A stretch of β-strand that mixes greasy and acidic side chains poses an awkward chemical problem: a partner has to cover the hydrocarbon without stranding charges or backbone polar groups away from water. Single-stranded DNA-binding protein presented such a site, with a hydrophobic helix patch alongside, to a 64-residue minibinder. Every structure and every effect on binding described here was computed, not measured.

Target sequence: MSLRNKVTLIGYTGKEVETVNFESGNVKASVSLATSDHYTNAKGEKVEETQWHNLIAFGKVAEILQKFVPKGKEIAIEGKLTYRSYDDKDGVKRYITEIRVDEILLLGGK

Starting binder: GEESEPDENGVRVIKKKEFRMLARKYLGVNEIESDEEEIRYMFAIQRILIKKGLAKVDIFILEQ

Predicted complex (target, then binder):
């Protein structure tokens, strides 16, 4: 696993895992993941900050996500940042940041 | 001893005691000082178990 592009995230899935089957036989899985930080701001107030991440996976990891990861499941992942863009139907360029998951841990109880 | 086994779905539950034994055995680690270290070592042990053929679907659920 390369340290040049390595992301570790620990959080809760926000929706049911979605899968896409390609003609090649490859499977892609997609799911959102919420991570939360808690800190005290300059005014002394306690703040909770939640960030949402787009997870994608292929092969074995995609199968694990599909079979074992329901909505709201706590997981830890290691992967890499990926960036892509596309033009939508109105010609507007859209940007997507996705984390390609290389490894996954299922946390908490069953 | 008390080694965990995968269930019918391939899920293997590893309790804290077994996890510490595996960390010592495969990583040479005697103390785990933070939750972040614990997660890093869980990933490392998972990789080792899969490579050794001791698990095909090795899903760690760490119990207290």
């Amino acid at each position: 696993m390369s340290l040049r592009n390595k992301v570790t995230l620990i959080g809760y899935t926000g929706k049911e895992v979605e899968t896409v089957n390609f003609e090649s036989g490859n499977v892609k899985a997609s799911v959102s993941l919420a991570t939360s930080d808690h800190y005290t701001n300059a005014k002394g107030e306690k703040v909770e900050e939640t960030q949402w991440h787009n997870l994608i996976a292929f092969g074995k990891v995609a199968e694990i996500l599909q079979k074992f990861v329901p909505k709201g499941k706590e997981i830890a992942i290691e992967g890499k940042l990926t960036y892509r863009s596309y033009d939508d139907k109105d010609g507007v360029k859209r940007y997507i940041t996705e984390i390609r998951v290389d490894e996954i841990l299922l946390l908490g109880g069953k | 001893g008390e080694e965990s086994e995968p269930d019918e779905n391939g899920v293997r539950v590893i309790k804290k005691k077994e996890f510490r034994m595996l960390a010592r055995k495969y990583l040479g680690v005697n103390e785990i000082e933070s939750d972040e270290e614990e997660i890093r070592y869980m990933f490392a042990i998972q990789r080792i178990l899969i490579k050794k053929g001791l698990a095909k679907v090795d899903i760690f659920i760490l119990e207290q």

In the starting design, the binder's second helix laid I39, M42, F43, Q46 and R47 against the target's strands. Binder N9, V11, V57 and I59 met the helix patch at target I64 and F68, while binder F60 and I61 lay along the target's C-terminal stretch. This design served as the first lead, and each mutant was built on and compared with the current lead.

With F43Y and I59L made, binding was predicted to be far poorer. Binder F43 had rested against target A76, I77, E78, E103, I104 and L105, and I59, in the binder's second strand, against target F68 and L106. The mutant could not be placed reliably. An added hydroxyl may have been hard to bury, but the altered branching at position 59 could also have mattered.

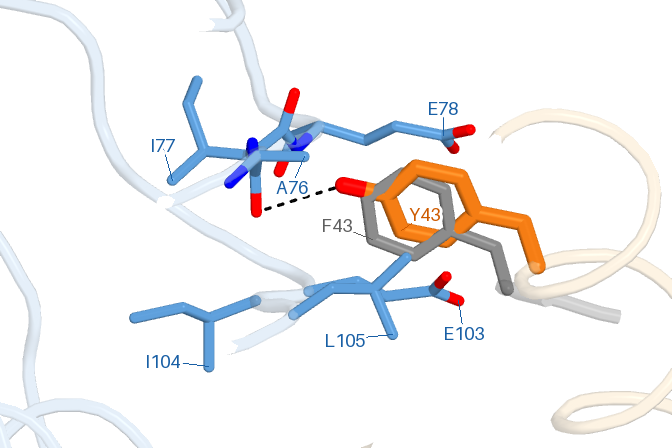
F43Y beside target A76 to E78 and E103 to L105, with the old side chain in gray, the new one in orange and target residues in blue. Only one of the repeated predictions is pictured each time, with dashes for its possible hydrogen bonds; the text goes by what most predictions agree on, which may be fewer bonds.

R47Q and F60W, within the binding region, disfavored predicted binding. Binder R47 had formed salt bridges with target E78 and E103, and F60, in the second strand, had covered target L105. No dependable arrangement emerged for the mutant. Neutral glutamine cannot form a salt bridge and tryptophan needs extra room, so either edit might have been responsible.

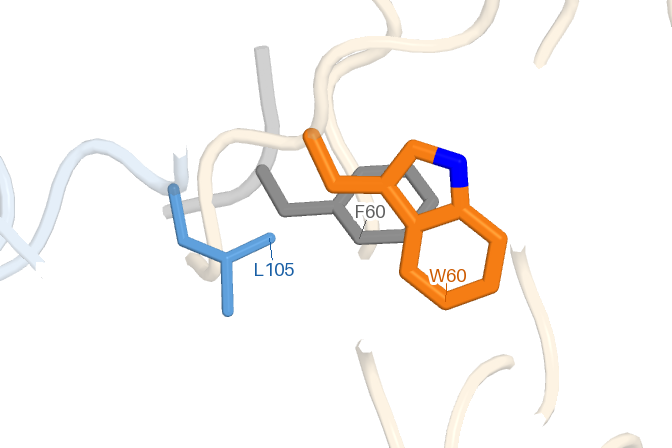
F60W beside target L105.

The short version for N9Y with I39R: binding was expected to be far worse. Binder loop residue N9 had touched target F68, and I39 had sat among target I10, A76 and L107. The new contacts were uncertain. Putting a charge on that nonpolar patch seemed the likelier problem, although the tyrosine was not tested separately.

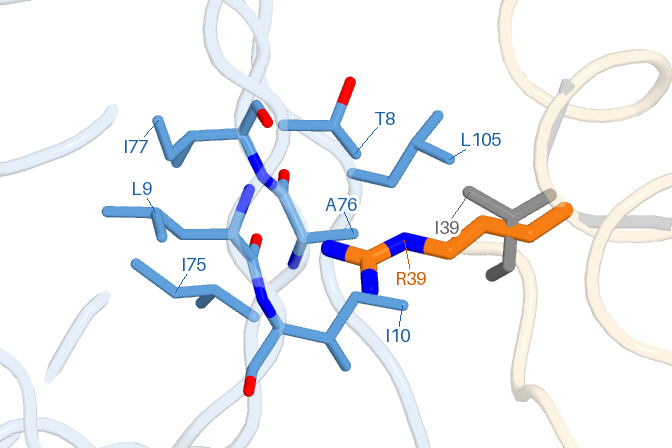
I39R, overlaid on the lead's pose, near target I10, A76, I77 and L105.

Checked in silico, F43D with F60L looked like a large downgrade. The edits removed the binder ring that had spanned the target strands around A76 and E103, and the ring resting on target L105, leaving no trustworthy pose. Aspartate probably sacrificed packing while bringing negative charge near target E78 and E103, though the smaller leucine may have contributed.

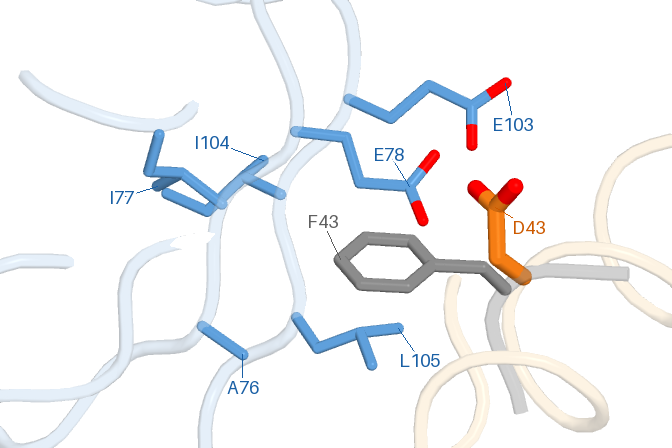
F43D, overlaid on the lead's pose, near target A76, E78, E103 and L105.

For the F43S mutant, the predicted strength of binding shrank sharply. This lone edit showed that binder position 43 mattered in its own right. The complex was too uncertain to assign contacts to serine, but such a small, polar side chain presumably could not cover the surface that phenylalanine had occupied between target A76 and L105.

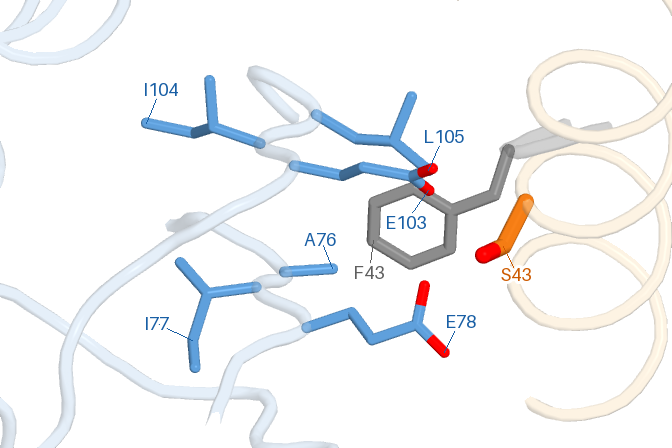
F43S with target A76 to E78 and E103 to L105.

When I39E and F43L were made, modelled binding was far poorer. Binder I39 and F43 had covered adjoining surfaces that shared target A76, and their replacements had no well-defined placement. Glutamate was probably ill suited to target I10 and L107, while leucine kept the hydrophobicity of phenylalanine without its broad, flat face.

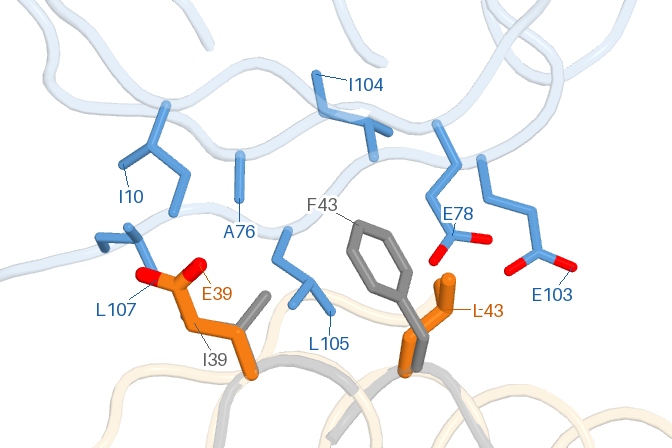
F43L and I39E, overlaid on the lead's pose, near target I10, A76, E103, L105 and L107.

M21R and M42R together had a roughly neutral influence on predicted binding. Position 21, in the binder's first helix, had no lasting target contact before or after. Binder R42 leaned on target L105 as methionine had, and added a hydrogen bond to the backbone of target L106. Losses elsewhere, including the contact of binder I39 with target A76, may have offset that gain. Neither edit was kept.

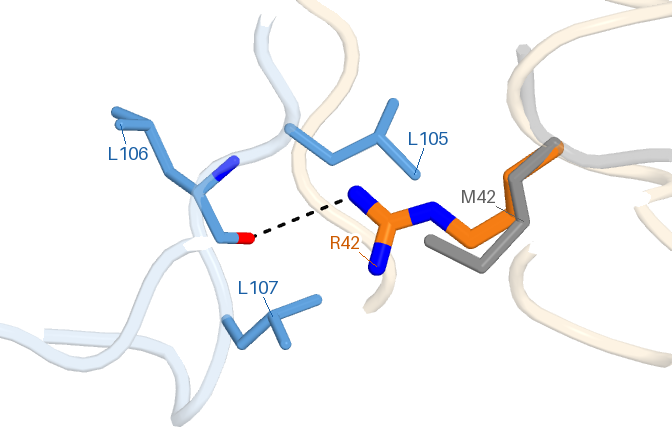
M42R beside target L105, L106 and L107.

In short, V11L with F43Y gave worse predicted binding. V11, in the binder's first strand, had touched target F68, and F43 had lain across the target strands; neither replacement could be located with confidence. Tyrosine at 43 had again accompanied a decline, suggesting an unwelcome hydroxyl, but a second edit clouded the reading both times.

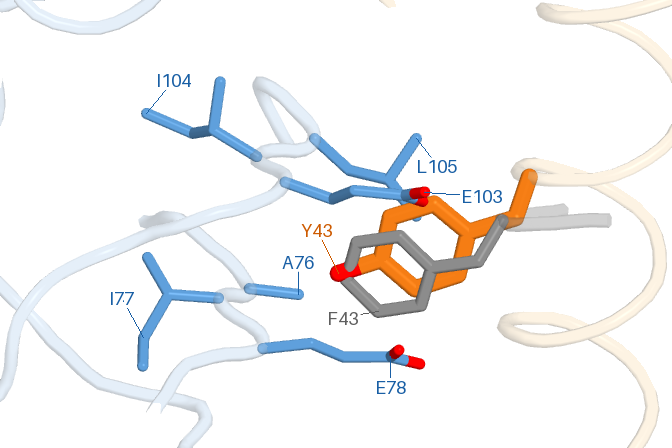
F43Y among target A76, I77, E78 and E103 to L105.

Checked in silico, I61S with L62N looked like a large upgrade. In the binder's C-terminal loop, I61 had contacted target G109 and L62 had lacked a steady partner, whereas S61 and N62 merely grazed target G108. Elsewhere, binder F60 gained a backbone-to-backbone hydrogen bond with target G108, and binder Q46 settled against target L105. Binder K56 lost its backbone hydrogen bond to target K60, and binder I59 left target F68.

Polar residues may have suited this loop better and let the neighboring strand align with the target's backbone. Both edits were carried into the current lead.

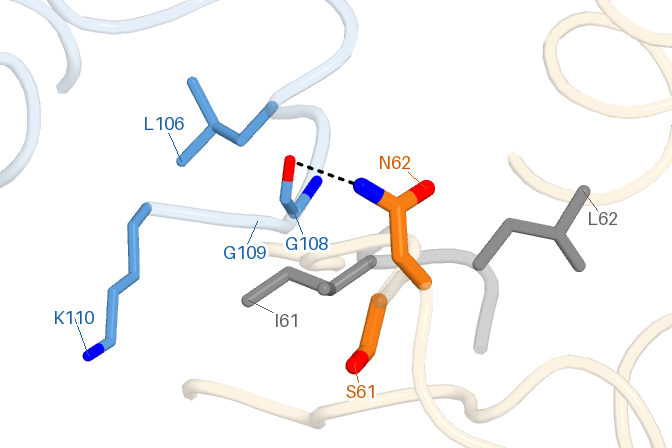
I61S and L62N near target L106, G108, G109 and K110.

For the F43N mutant, computed binding strength fell steeply. Binder N43 hydrogen-bonded to target E103 and still touched L105, but gave up the ring's contacts with target A76, I77, E78 and I104. Binder R47 also lost its salt bridge to target E78. A new hydrogen bond apparently could not repay the loss of broad packing and a neighboring ion pair.

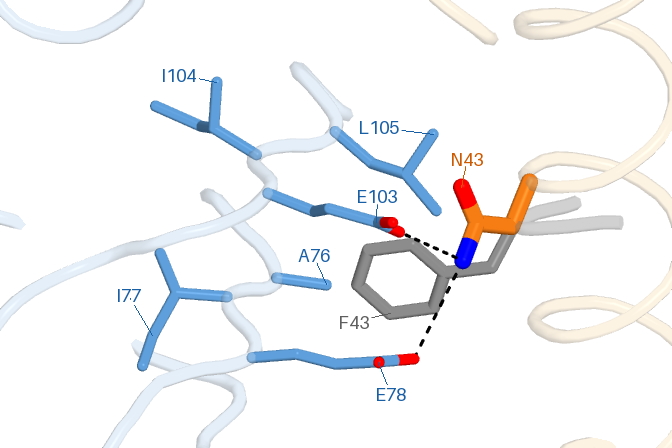
F43N with target A76 to E78 and E103 to L105.

With P6A made, binding was expected to be comparable. Neither proline nor alanine at this binder loop position engaged the target steadily, which probably explained the indifference. Binder V57 picked up a contact with target L106 without evident benefit, and the current lead retained proline.

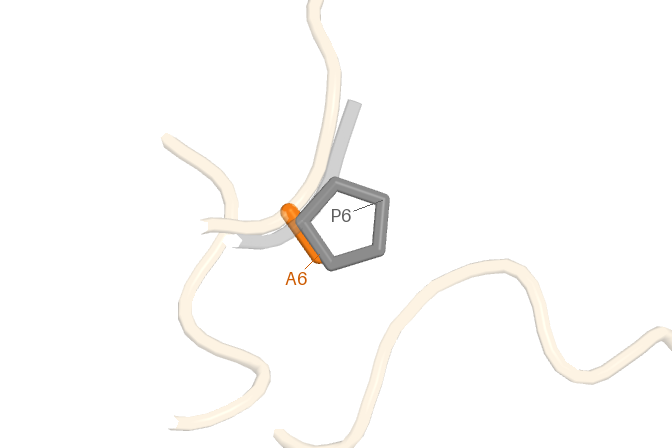
P6A in a binder loop, with no target residue close enough to draw.

Q46F and V57Y, within the binding region, strongly disfavored predicted binding. Binder F46 still met target L105 but could not reproduce glutamine's hydrogen bond to the backbone of target I104. Y57, in the binder's second strand, touched target I64 and F68 as valine had, while binder I39 lost contact with target L105. The missing hydrogen bond was a plausible cause, as was crowding by the larger rings.

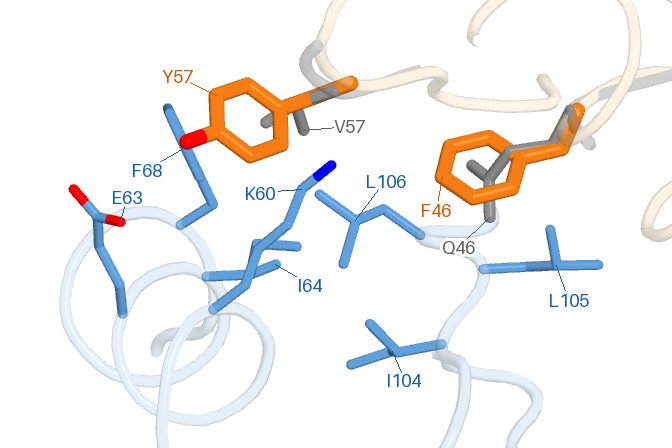
V57Y and Q46F near target I64, F68, I104 and L105.

The short version for R47Y with F60Q: far worse computed binding. In the current lead, binder R47 had paired with target E78 and E103, while binder F60 had covered target L105 and bonded through its backbone to target L106 and G108. The mutant had no credible pose. Losing the positive charge, the ring that may have steadied the strand pairing, or both could have explained the drop.

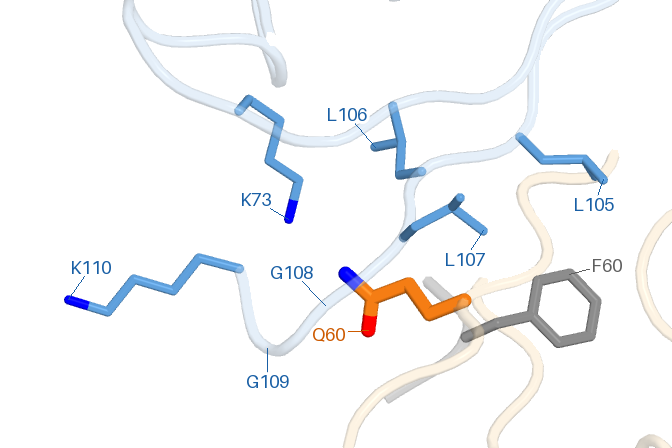
F60Q near target K73 and L105 to K110.

On computational checking, F43L with S61E looked like a substantial downgrade. Binder L43 reached only E103 and L105 of the target surface that phenylalanine had covered, and binder E61 brushed target G108 much as serine had. The shrunken footprint pointed to position 43, although an effect of the new charge could not be excluded.

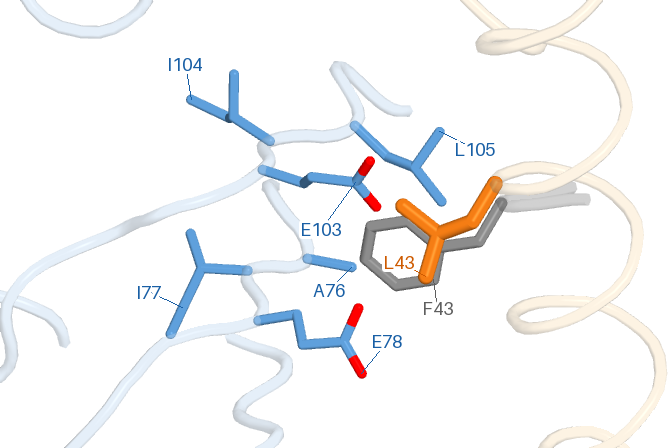
F43L with target A76 to E78 and E103 to L105.

For the mutant carrying D35E and V57I, the predicted strength of binding grew. Position 35, in the binder's second helix, made no steady target contact as either acid. Binder I57 kept valine's contacts with target I64 and F68 and also reached L106, while binder N9 came against target F68. Isoleucine's extra carbon may have filled the hydrophobic patch better, but neither edit was isolated. Both joined the current lead.

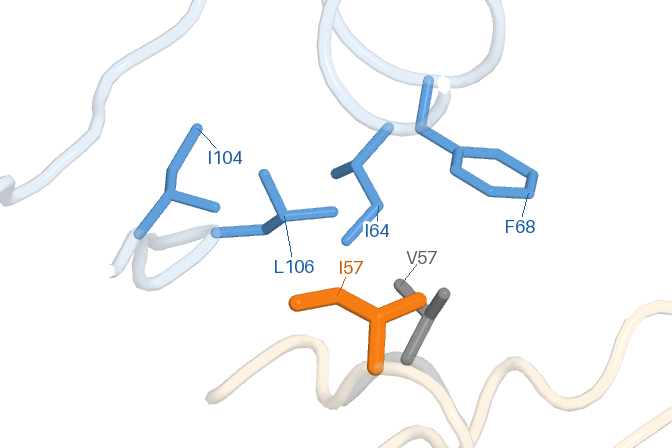
V57I beside target I64, F68, I104 and L106.

Once Q46M and D58A were made, binding was predicted to be poorer. Binder M46 preserved the contact with target L105 but lost the hydrogen bond to the backbone of target I104. Position 58, in the binder's second strand, only skimmed target L106 either way, and binder N9 parted from target F68. Methionine is close to glutamine in size, so the result suggested that the amide itself was valuable.

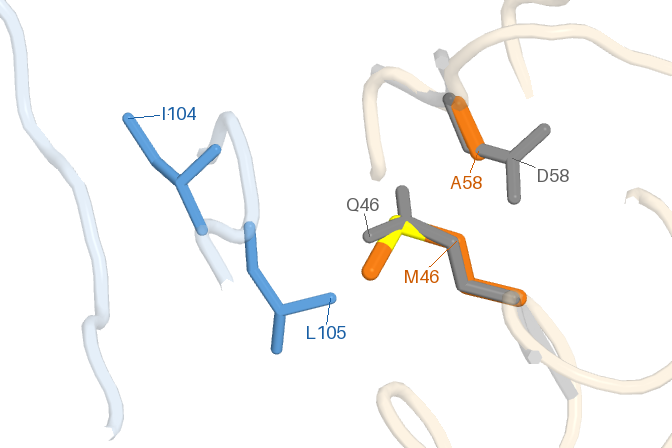
Q46M and D58A with target I104 and L105.

M42R and Q46N, both in the binder's second helix, weighed heavily against modelled binding. Firm contacts with target L105 became glancing ones at both positions, the hydrogen bond to target I104 disappeared, and binder I39 also left target L105. Because M42R had been tolerated in an earlier pairing, suspicion fell on asparagine, whose amide sits one carbon closer to the backbone and may have fallen short.

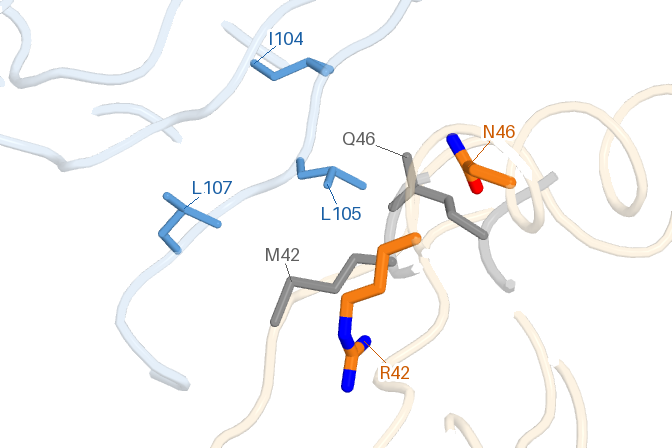
Q46N and M42R near target I104, L105 and L107.

In brief, D58V gave better predicted binding. Binder V58 made only the faint contact with target L106 that aspartate had made, while binder N9 lost target F68 and binder I57 lost target L106. The contacts therefore did not explain the gain. Valine favors β-strands more than aspartate does and may have steadied the binder's second strand. The edit was kept.

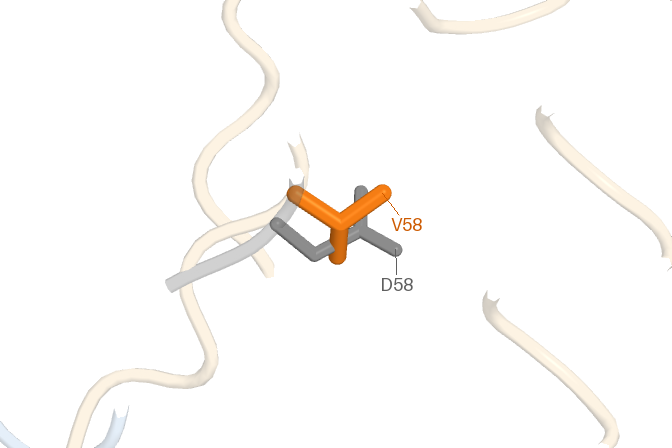
D58V on the binder, with no target residue near enough to draw.

That mutant was the best design overall, differing from the start by D35E, V57I, D58V, I61S and L62N. It was predicted to bind far better than the starting design, with a confidently modelled interface.

Final binder: GEESEPDENGVRVIKKKEFRMLARKYLGVNEIESEEEEIRYMFAIQRILIKKGLAKIVIFSNEQ

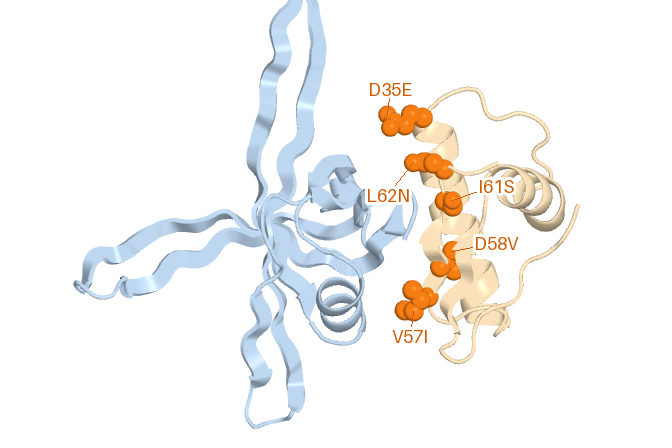
The final complex, with the target in pale blue, the binder in pale orange and side chains that differ from the start as orange spheres.

The predictions favored a binder that met this target with both a helix and a strand. On the helix, they favored hydrophobic I39 against target I10, A76, L105 and L107, a long side chain such as M42 over target L105, and above all phenylalanine at 43, spanning target A76 to E78, E103 and L105. Beside that core, binder Q46 supplied an amide long enough to bond with target E103 and the I104 backbone, and binder R47 a positive charge for target E78 and E103.

Along the strand, the favored arrangement placed binder I57 on target I64 and F68, assisted by nearby binder V11, and binder I59 on target L106. Binder F60 covered target L105 while pairing its backbone with target L106 and G108. Valine at binder position 58 and small polar residues at 61 and 62 were preferred despite scant contact. The predictions argued most clearly against small or polar replacements for binder F43. On the weaker evidence of paired edits, they also discouraged leucine or tyrosine there, a charge at 39, and giving up the binder's Q46, R47 or F60.